The starting design was an antibody Fv directed at a SnoaL-like domain-containing protein from an unclassified Phenylobacterium. All structures and binding outcomes described here came from computation rather than experiment.

Target: MSTATLQVPSAQAAMKAAFDRYHVGWETRDAARIASLHSIDSVFLLHDGSPAVVGRENIRRHVEGLFETYPGLAFEPAHRTLFGDGRWVFDYTMVLGSADKKARVKMVDVVDVNAAGEVTRKEVFLDPAEAQAALAGAGLA

Starting design: VH: QVQLQQSGAELARPGASVKLSCKASGYTSTFDSVQWLKQRPGQGLEWIGAIYSFFSTTKFTQKFKDKATLTADKSSTTAYMQLSSLASEDSAVYYCARFDPGLSSIAYWGQGTTLTVSS VL: QAVVTQESALTTSPGETVTLTCRSSTGAVTEDHRANWVQEKPDHLFTGLIGGTSNRTPGVPARFSGSLIGDKAALIITGAQTEDEAIYFCALRYGLIWVFGGGTKLTVL

Modelled complex:
């Protein structure tokens, strides 16, 4: 029988809390809530050749456009999220399209979080050729 | 303000292809989508399709899905529509327009490109 | 495919209120159709006036408003002016596809 080890609150536990809070807006399709959890100068970058979206208000408009354009847009976690100090890495599948024809695109986010728990940088990584093929197969490209 | 400048008039033969362009200026830090429309003389507008900055995804009216191909050059803020297997019914004025998702509006329109298909 | 139907022509006078309507072949027009109104003036000058049923594009005069009335979308011009003489197109969204009406020619005499 060992004595209880003193546990210093971990950066991973804080990062998991920030991760969970951040993703409520994505689950509820709430662009204003998502944007409120980005810092004022936050950067969102999709690695498909698109330019970065810079600033909380621009991110809000971008996310509104995604939800307006794609009512069925959804995300399926791969349950391999890594929580670090000031950063999480999130492995998931984006699902896009109609009930009849769905594109499924594998993605990884690398996300920087400040001490206030705000996202300061979100980079979304994917294989653009595989994404294009999936979208074409669903009639979206 | 957003301004859309379309390429000049085109004359083509039946069976050929043509590529029309649409360049945006006054663009904010957010690139949304470019809509494409057709208007034949004395006829209403037909929505052809759209290309979105999100993964360069596209959507088409069924009639045009095998007729039109949409592409974009994000670095030059230019969108393109290629029309293939041209026939006389493809003679029309073609418009590009920008969708504003905050207004749910096809708000800003180009000046149109006239395509004439003749033998 | 759905058909969007508009009056072919309407005549009004300066200062009068005129209502243009937009009907869907699939049933009642709802907010999900994102009703749009687009003005065409001579020499193919197109301006988006209203989107999402009632959202006025910045710079569009306040006399233009949009709403749902009964089963239809409506463009209301309150106090029509001579420069409002134009063709007005309605567009409705079905899923991710837009369908345009035939346009209403508004004459202001």
């Amino acid at each position: 029988m060992s004595t209880a080890t003193l546990q210093v609150p971990s950066a991973q536990a804080a990062m998991k809390a920030a991760f969970d809070r951040y993703h409520v807006g994505w689950e509820t399709r709430d662009a204003a809530r998502i944007a409120s959890l980005h810092s004022i100068d936050s950067v969102f970058l999709l690695h498909d050749g698109s330019p970065a979206v810079v600033g909380r208000e621009n991110i809000r408009r971008h996310v509104e456009g995604l939800f307006e354009t794609y009512p069925g847009l959804a995300f399926e976690p791969a349950h391999r999220t890594l929580f670090g100090d000031g950063r999480w890495v999130f492995d998931y599948t984006m699902v896009l399209g109609s009930a009849d024809k769905k594109a499924r695109v594998k993605m990884v986010d690398v996300v920087d979080v400040n001490a206030a728990g705000e996202v300061t940088r979100k980079e979304v990584f994917l294989d653009p050729a595989e994404a294009q093929a999936a979208l074409a197969g669903a009639g979206l490209a | 303000q957003v301004q859309l400048q379309q390429s000049g008039a085109e004359l083509a033969r039946p069976g050929a292809s043509v590529k029309l362009s649409c360049k945006a200026s006054g663009y904010t830090s957010t690139f949304d989508s470019v809509q494409w429309l057709k208007q034949r003389p004395g006829q209403g507008l037909e929505w052809i399709g759209a290309i979105y900055s999100f993964f360069s995804t596209t959507k088409f009216t069924q009639k045009f899905k095998d007729k039109a191909t949409l592409t974009a050059d994000k670095s030059s803020t230019t969108a393109y529509m290629q029309l293939s297997s041209l026939a006389s019914e493809d003679s029309a004025v073609y418009y590009c327009a920008r969708f504003d998702p905050g207004l749910s509006s096809i708000a800003y329109w180009g000046q149109g490109t006239t395509l004439t298909v003749s033998s | 495919q759905a058909v969007v139907t508009q009056e072919s022509a309407l005549t009004t006078s300066p200062g009068e209120t005129v209502t243009l309507t937009c009907r869907s072949s699939t049933g009642a027009v709802t907010e999900d159709h994102r009703a749009n109104w687009v003005q065409e003036k001579p020499d193919h000058l197109f301006t988006g006036l209203i989107g999402g049923t009632s959202n006025r594009t910045p710079g569009v005069p306040a006399r233009f408003s949009g709403s749902l009335i009964g089963d239809k979308a409506a463009l209301i011009i309150t106090g029509a002016q001579t420069e409002d003489e134009a063709i007005y197109f309605c567009a409705l969204r079905y899923g991710l596809i837009w369908v345009f009406g035939g346009g209403t020619k508004l004459t202001v005499l």

H: and L: mark the antibody's heavy and light chains, numbered sequentially, and unprefixed residues are the target's.

CDR-H2 lay in a hydrophobic patch, with H:Phe54 against Leu46, Leu66, Tyr70 and Met94, and H:Phe55 reaching Met107, Leu126 and Leu135. Helical Glu68 was surrounded by H:Phe99, H:Ser104, L:Arg34 and L:Arg93, both arginines forming salt bridges. H:Tyr52 and L:Leu96 rested on Thr69, while framework H:Lys74 paired with Asp48.

## Variant 1

H:Asp32 to Asn and L:Gly95 to Asn raised predicted affinity. Neither original residue had held a lasting contact. H:Asn32 in CDR-H1 hydrogen-bonded to Thr69, while L:Asn95 in CDR-L3 only brushed Ser98. A neutral amide may suit the surroundings of acidic Glu68 better than a carboxylate, though neither edit was tested alone. Both were kept.

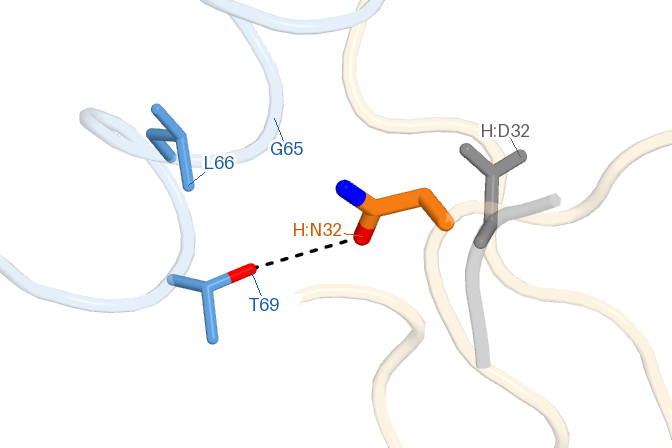
H:Asp32 to Asn near Gly65, Leu66 and Thr69, with the old side chain gray, the new one orange and target residues blue. Only one of the repeated predictions is pictured each time, with dashes for its possible hydrogen bonds; only those that persist from model to model count as bonds in the text.

## Variant 2

With H:Phe55 to Ile and H:Thr57 to Ile, computed binding went up. H:Ile55 gave up most of the ring's hydrophobic contacts, kept Leu135 and made a backbone hydrogen bond to Asp48. H:Ile57 traded a hydrogen bond to Tyr70 for nonpolar contact with it, staying against Leu135 and Leu140. Branched aliphatic side chains may fit this patch better as a pair. Both were carried forward.

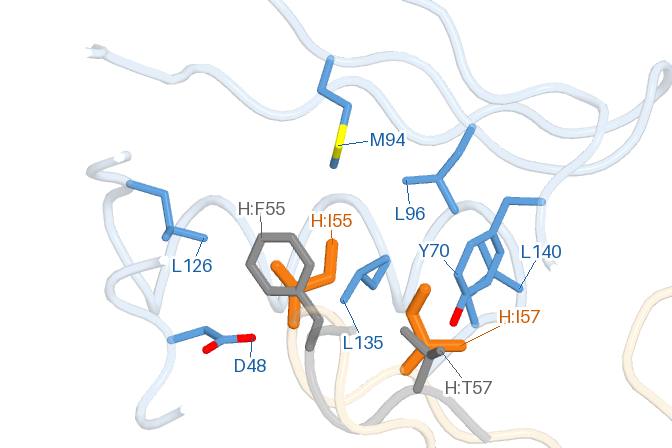
H:Phe55 to Ile and H:Thr57 to Ile, with Asp48, Tyr70, Leu135 and Leu140.

## Variant 3

L:Arg93 to Ile and L:Asn95 to Arg left predicted affinity far lower than in the best design so far. L:Arg93 had bound both the carboxylate and backbone of Glu68, which an isoleucine side chain cannot do. The variant could not be placed reliably on the target, so its contacts were unknown.

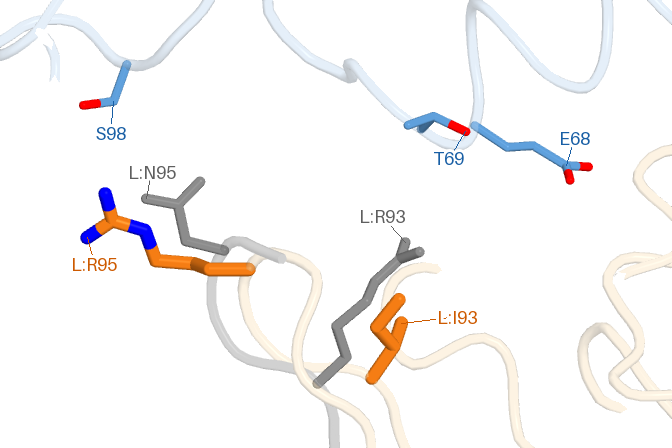
L:Arg93 to Ile and L:Asn95 to Arg, with Glu68, Thr69 and Ser98.

## Variant 4

Computed binding went down with H:Phe54 to Met and H:Phe99 to Lys. Methionine kept the ring's hydrophobic partners. H:Lys99 in CDR-H3 added a salt bridge to Glu68, but L:Arg93 lost its own and H:Ser104 lost its hydrogen bond there. The lysine may merely have displaced existing partners, although the methionine could also have contributed.

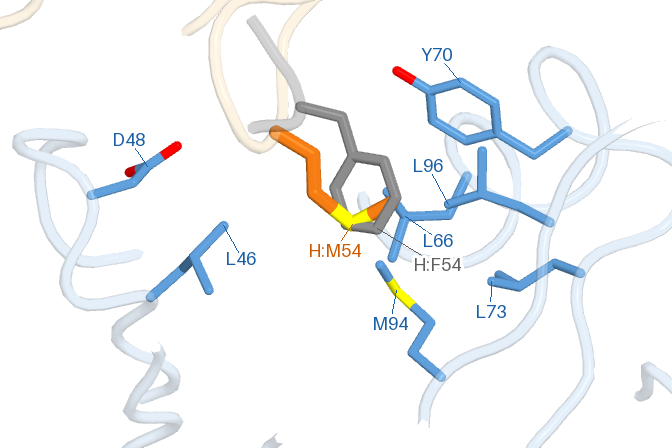
H:Phe54 to Met among Leu46, Leu66, Tyr70 and Met94.

## Variant 5

L:Arg93 to Asn alone made predicted affinity much lower. The salt bridge and the hydrogen bond to Glu68's backbone vanished, and asparagine found no regular partner. It was probably too short, as well as uncharged, to replace arginine.

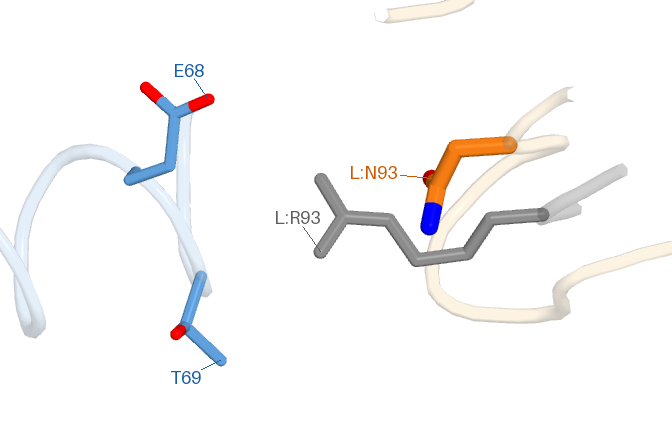
L:Arg93 to Asn beside Glu68 and Thr69.

## Variant 6

After H:Tyr27 to Phe, predicted affinity was higher. Neither ring made sustained contact with the target, so the contacts did not explain the result. Removing the hydroxyl may have affected how CDR-H1 settled. The edit joined the best design so far.

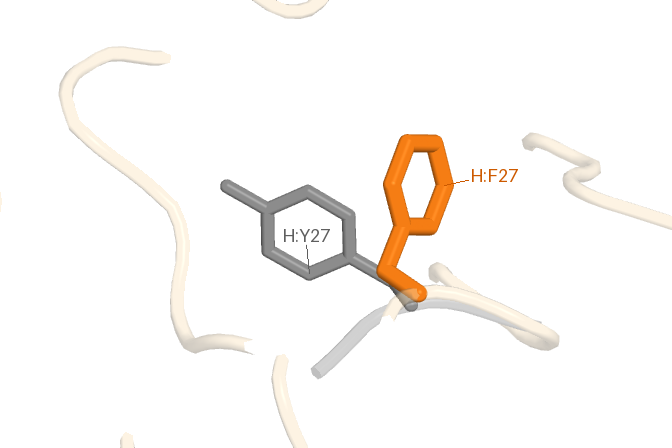
H:Tyr27 to Phe, with no target residue close enough to draw.

## Variant 7

H:Phe99 to Ser sent computed binding sharply down. The ring had lain against Glu68, whereas serine fell out of contact, and H:Asn32 lost its hydrogen bond to Thr69. The ring's bulk may have both covered the helix and supported neighboring residues.

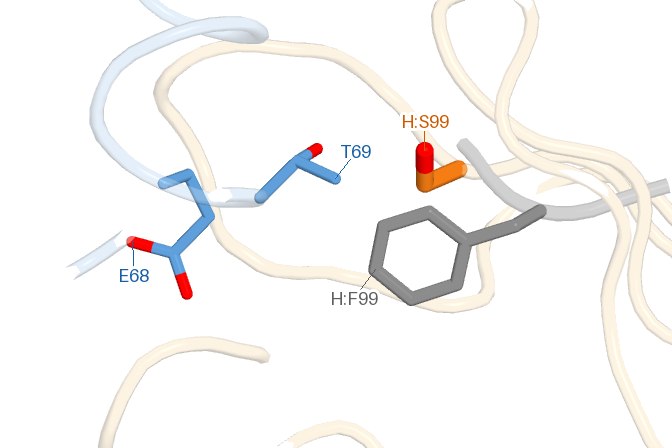
H:Phe99 to Ser near Glu68 and Thr69.

## Variant 8

For L:Arg93 to Lys, predicted affinity was lower. Lysine hydrogen-bonded to the backbone of Thr69 instead of Glu68 and made no salt bridge. L:Arg34 also lost its hold on Glu68's backbone. Charge alone seemed insufficient, perhaps because arginine's broad guanidinium group can engage side chain and backbone together.

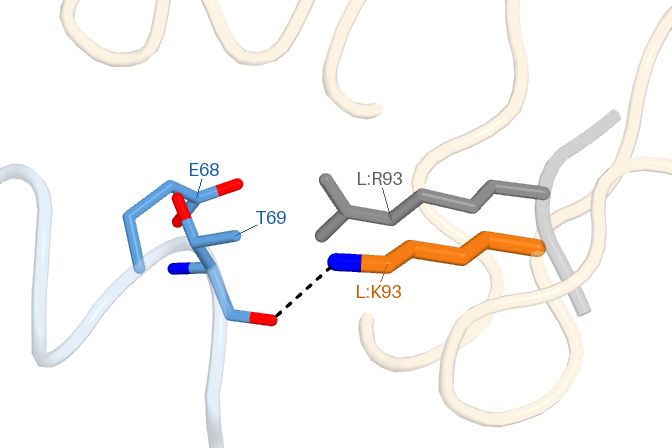
L:Arg93 to Lys beside Glu68 and Thr69.

## Variant 9

Computed binding went down steeply with H:Phe99 to Arg. A salt bridge to Glu68 replaced the ring contact, but the antibody shifted on the target and lost hydrogen bonds to Thr69, Gln132 and Asp48. With two arginines already at Glu68, a third apparently could not make up for the ring's shape.

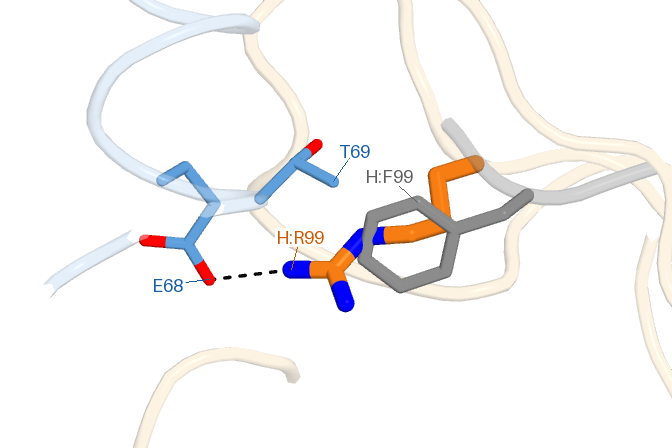
H:Phe99 to Arg near Glu68 and Thr69.

## Variant 10

L:Leu96 to Phe gave a far lower predicted affinity. This CDR-L3 leucine had by then come to rest on Tyr70, and the ring extended that contact to Pro71 and Leu140. However, H:Lys74 and L:Arg34 lost hydrogen bonds to the backbones of Asp48 and Glu68, respectively. The extra bulk may have unsettled the wider interface.

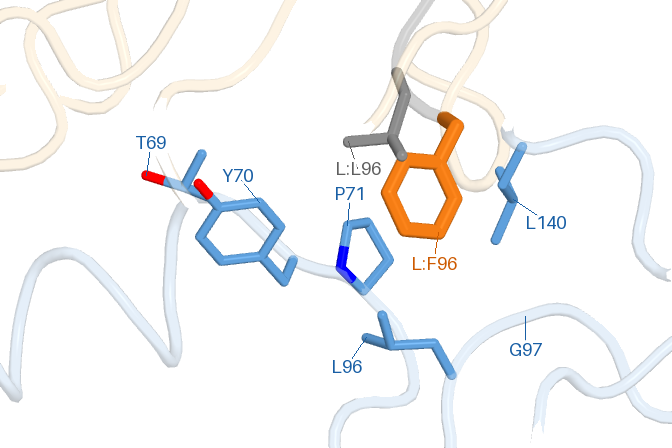
L:Leu96 to Phe near Thr69, Tyr70, Pro71 and Leu140.

## Variant 11

With H:Ser56 to His and H:Pro101 to Val, computed binding went a long way down. The serine had grazed Gln132, and the proline had sat against helical Gly65. No dependable binding position emerged. Added bulk in CDR-H2 or lost rigidity in CDR-H3 could have been responsible.

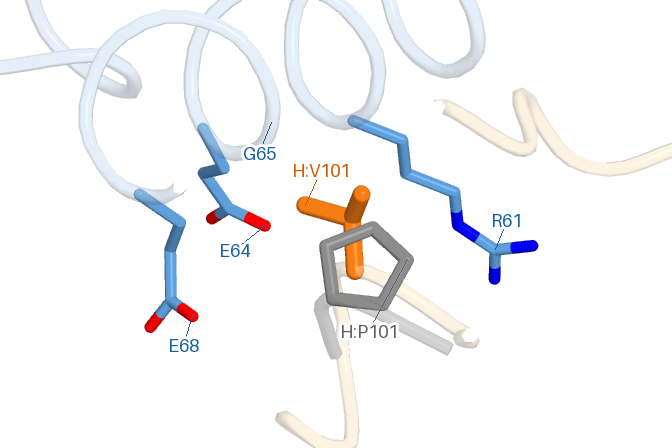
H:Pro101 to Val near Arg61, Glu64, Gly65 and Glu68.

## Variant 12

Predicted affinity was much lower for H:Asn32 to Ser combined with L:Arg93 to Lys. Serine lost the hydrogen bond to Thr69, and lysine reached Glu68's backbone without a salt bridge. The drop exceeded that of the lysine edit alone, suggesting that asparagine's longer reach mattered.

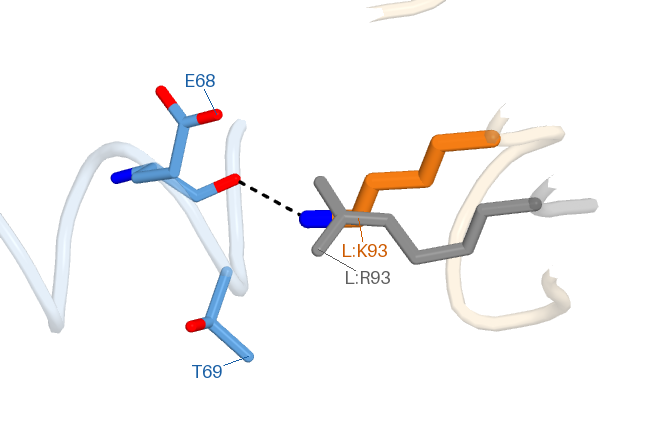
L:Arg93 to Lys, shown with Glu68 and Thr69.

## Variant 13

H:Tyr52 to Leu with L:Arg34 to Lys drove computed binding far down. Leucine kept the Thr69 contact and added Tyr70. Lysine in CDR-L1 retained the salt bridge to Glu68 but not the backbone hydrogen bond. The antibody shifted, losing hydrogen bonds to Thr69, Gln132 and Gly139, so either original side chain may have helped set its orientation.

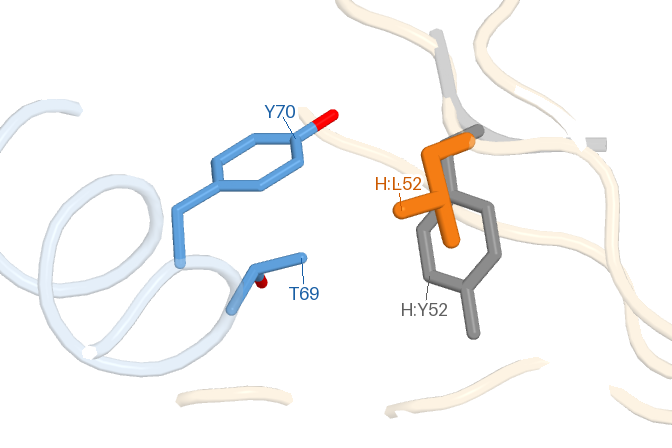
H:Tyr52 to Leu beside Thr69 and Tyr70.

## Variant 14

L:Leu96 to Ile lowered predicted affinity. The contact with Tyr70 gave way to glancing ones with Thr69, Pro71 and Leu140, and H:Lys74 lost its salt bridge to Asp48. Since the two side chains are equal in size, the position seemed sensitive to shape.

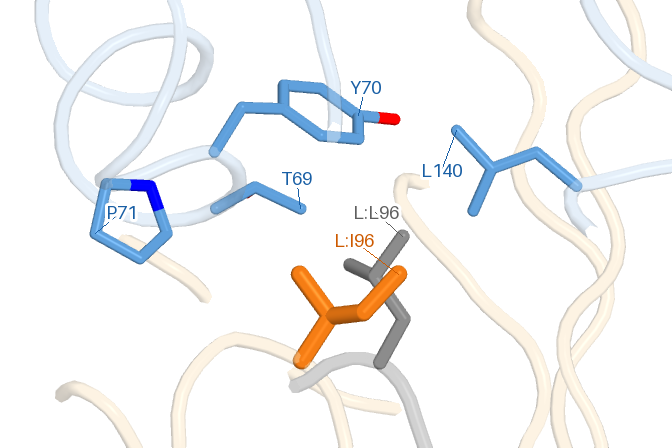
L:Leu96 to Ile near Thr69, Tyr70, Pro71 and Leu140.

## Variant 15

When H:Ile55 to Phe accompanied L:Arg34 to Lys, computed binding went down heavily. The ring regained partners including Leu46, Met94 and Leu126, but the position lost its backbone hydrogen bonds to Asp48 and Gln132. Lysine again missed Glu68's backbone. Broader hydrophobic contact apparently did not offset these losses, though neither edit was isolated.

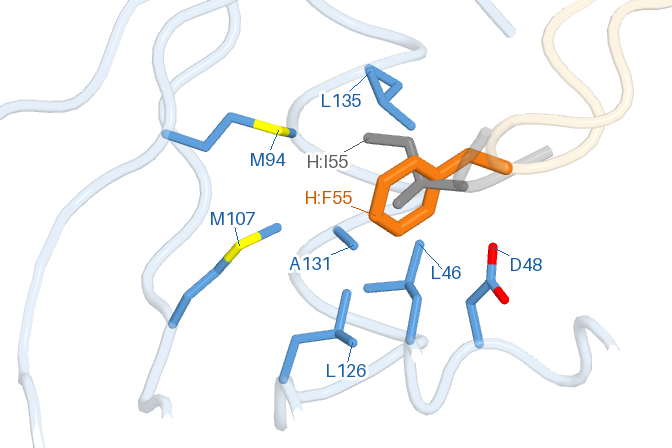
H:Ile55 to Phe among Leu46, Asp48, Met94, Leu126 and Leu135.

## Variant 16

H:Ser56 to Asp and H:Phe99 to Ile produced a much lower predicted affinity. The light touch on Gln132 and the ring contact with Glu68 both disappeared, as did H:Asn32's hydrogen bond to Thr69. Hydrophobicity alone may not replace the flat ring, but the added negative charge could share the blame.

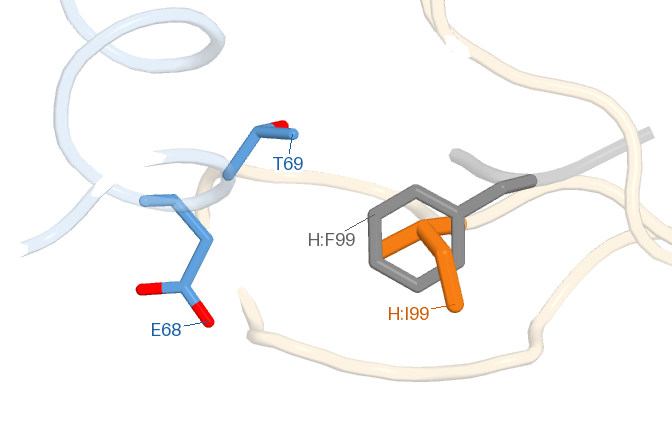
H:Phe99 to Ile near Glu68 and Thr69.

## Variant 17

Computed binding went far down after H:Tyr52 to Ile and H:Pro101 to Lys. The original residues had rested on Thr69 and Gly65, and without them the modelled placement was too uncertain to read contacts from. A long, charged lysine may fit poorly where a compact proline approached the helix.

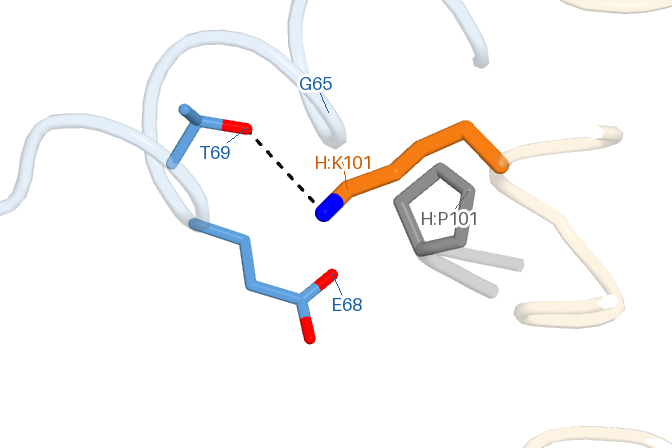
H:Pro101 to Lys near Gly65, Glu68 and Thr69.

## The final design

Variant 6 was the best overall, with a confidently modelled interface and far higher predicted affinity than the start. It carried H:Tyr27 to Phe, H:Asp32 to Asn, H:Phe55 to Ile, H:Thr57 to Ile and L:Gly95 to Asn.

Final design: VH: QVQLQQSGAELARPGASVKLSCKASGFTSTFNSVQWLKQRPGQGLEWIGAIYSFISITKFTQKFKDKATLTADKSSTTAYMQLSSLASEDSAVYYCARFDPGLSSIAYWGQGTTLTVSS VL: QAVVTQESALTTSPGETVTLTCRSSTGAVTEDHRANWVQEKPDHLFTGLIGGTSNRTPGVPARFSGSLIGDKAALIITGAQTEDEAIYFCALRYNLIWVFGGGTKLTVL

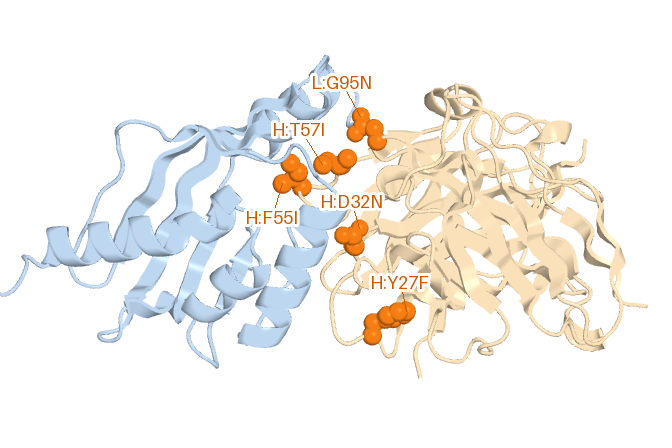
The whole final complex, target pale blue and binder pale orange, with side chains that differ from the start as orange spheres.

## What this target wants

Around Glu68 and Thr69, the predictions favored arginine at L:93 to grip both carboxylate and backbone, and an aromatic ring at H:Phe99. Beside Tyr70 they favored leucine at L:96. Single edits supported all three. Evidence from paired edits also pointed to keeping L:Arg34, the hydrogen-bonding H:Asn32, aromatic H:Tyr52 and compact H:Pro101.

In the hydrophobic patch, the favored arrangement was H:Phe54 against Leu46, Leu66, Tyr70 and Met94, with isoleucines at H:55 and H:57 against Leu135. H:Lys74 at Asp48 and H:Thr58 along the backbone of Leu140 added polar anchors, though neither was varied. Away from the interface, phenylalanine was preferred to tyrosine at H:27.

The predictions argued against swapping the Glu68 arginines for lysine, adding positive charge at H:99, and enlarging or reshaping L:Leu96. New contacts tended not to help when established hydrogen bonds were lost along the way.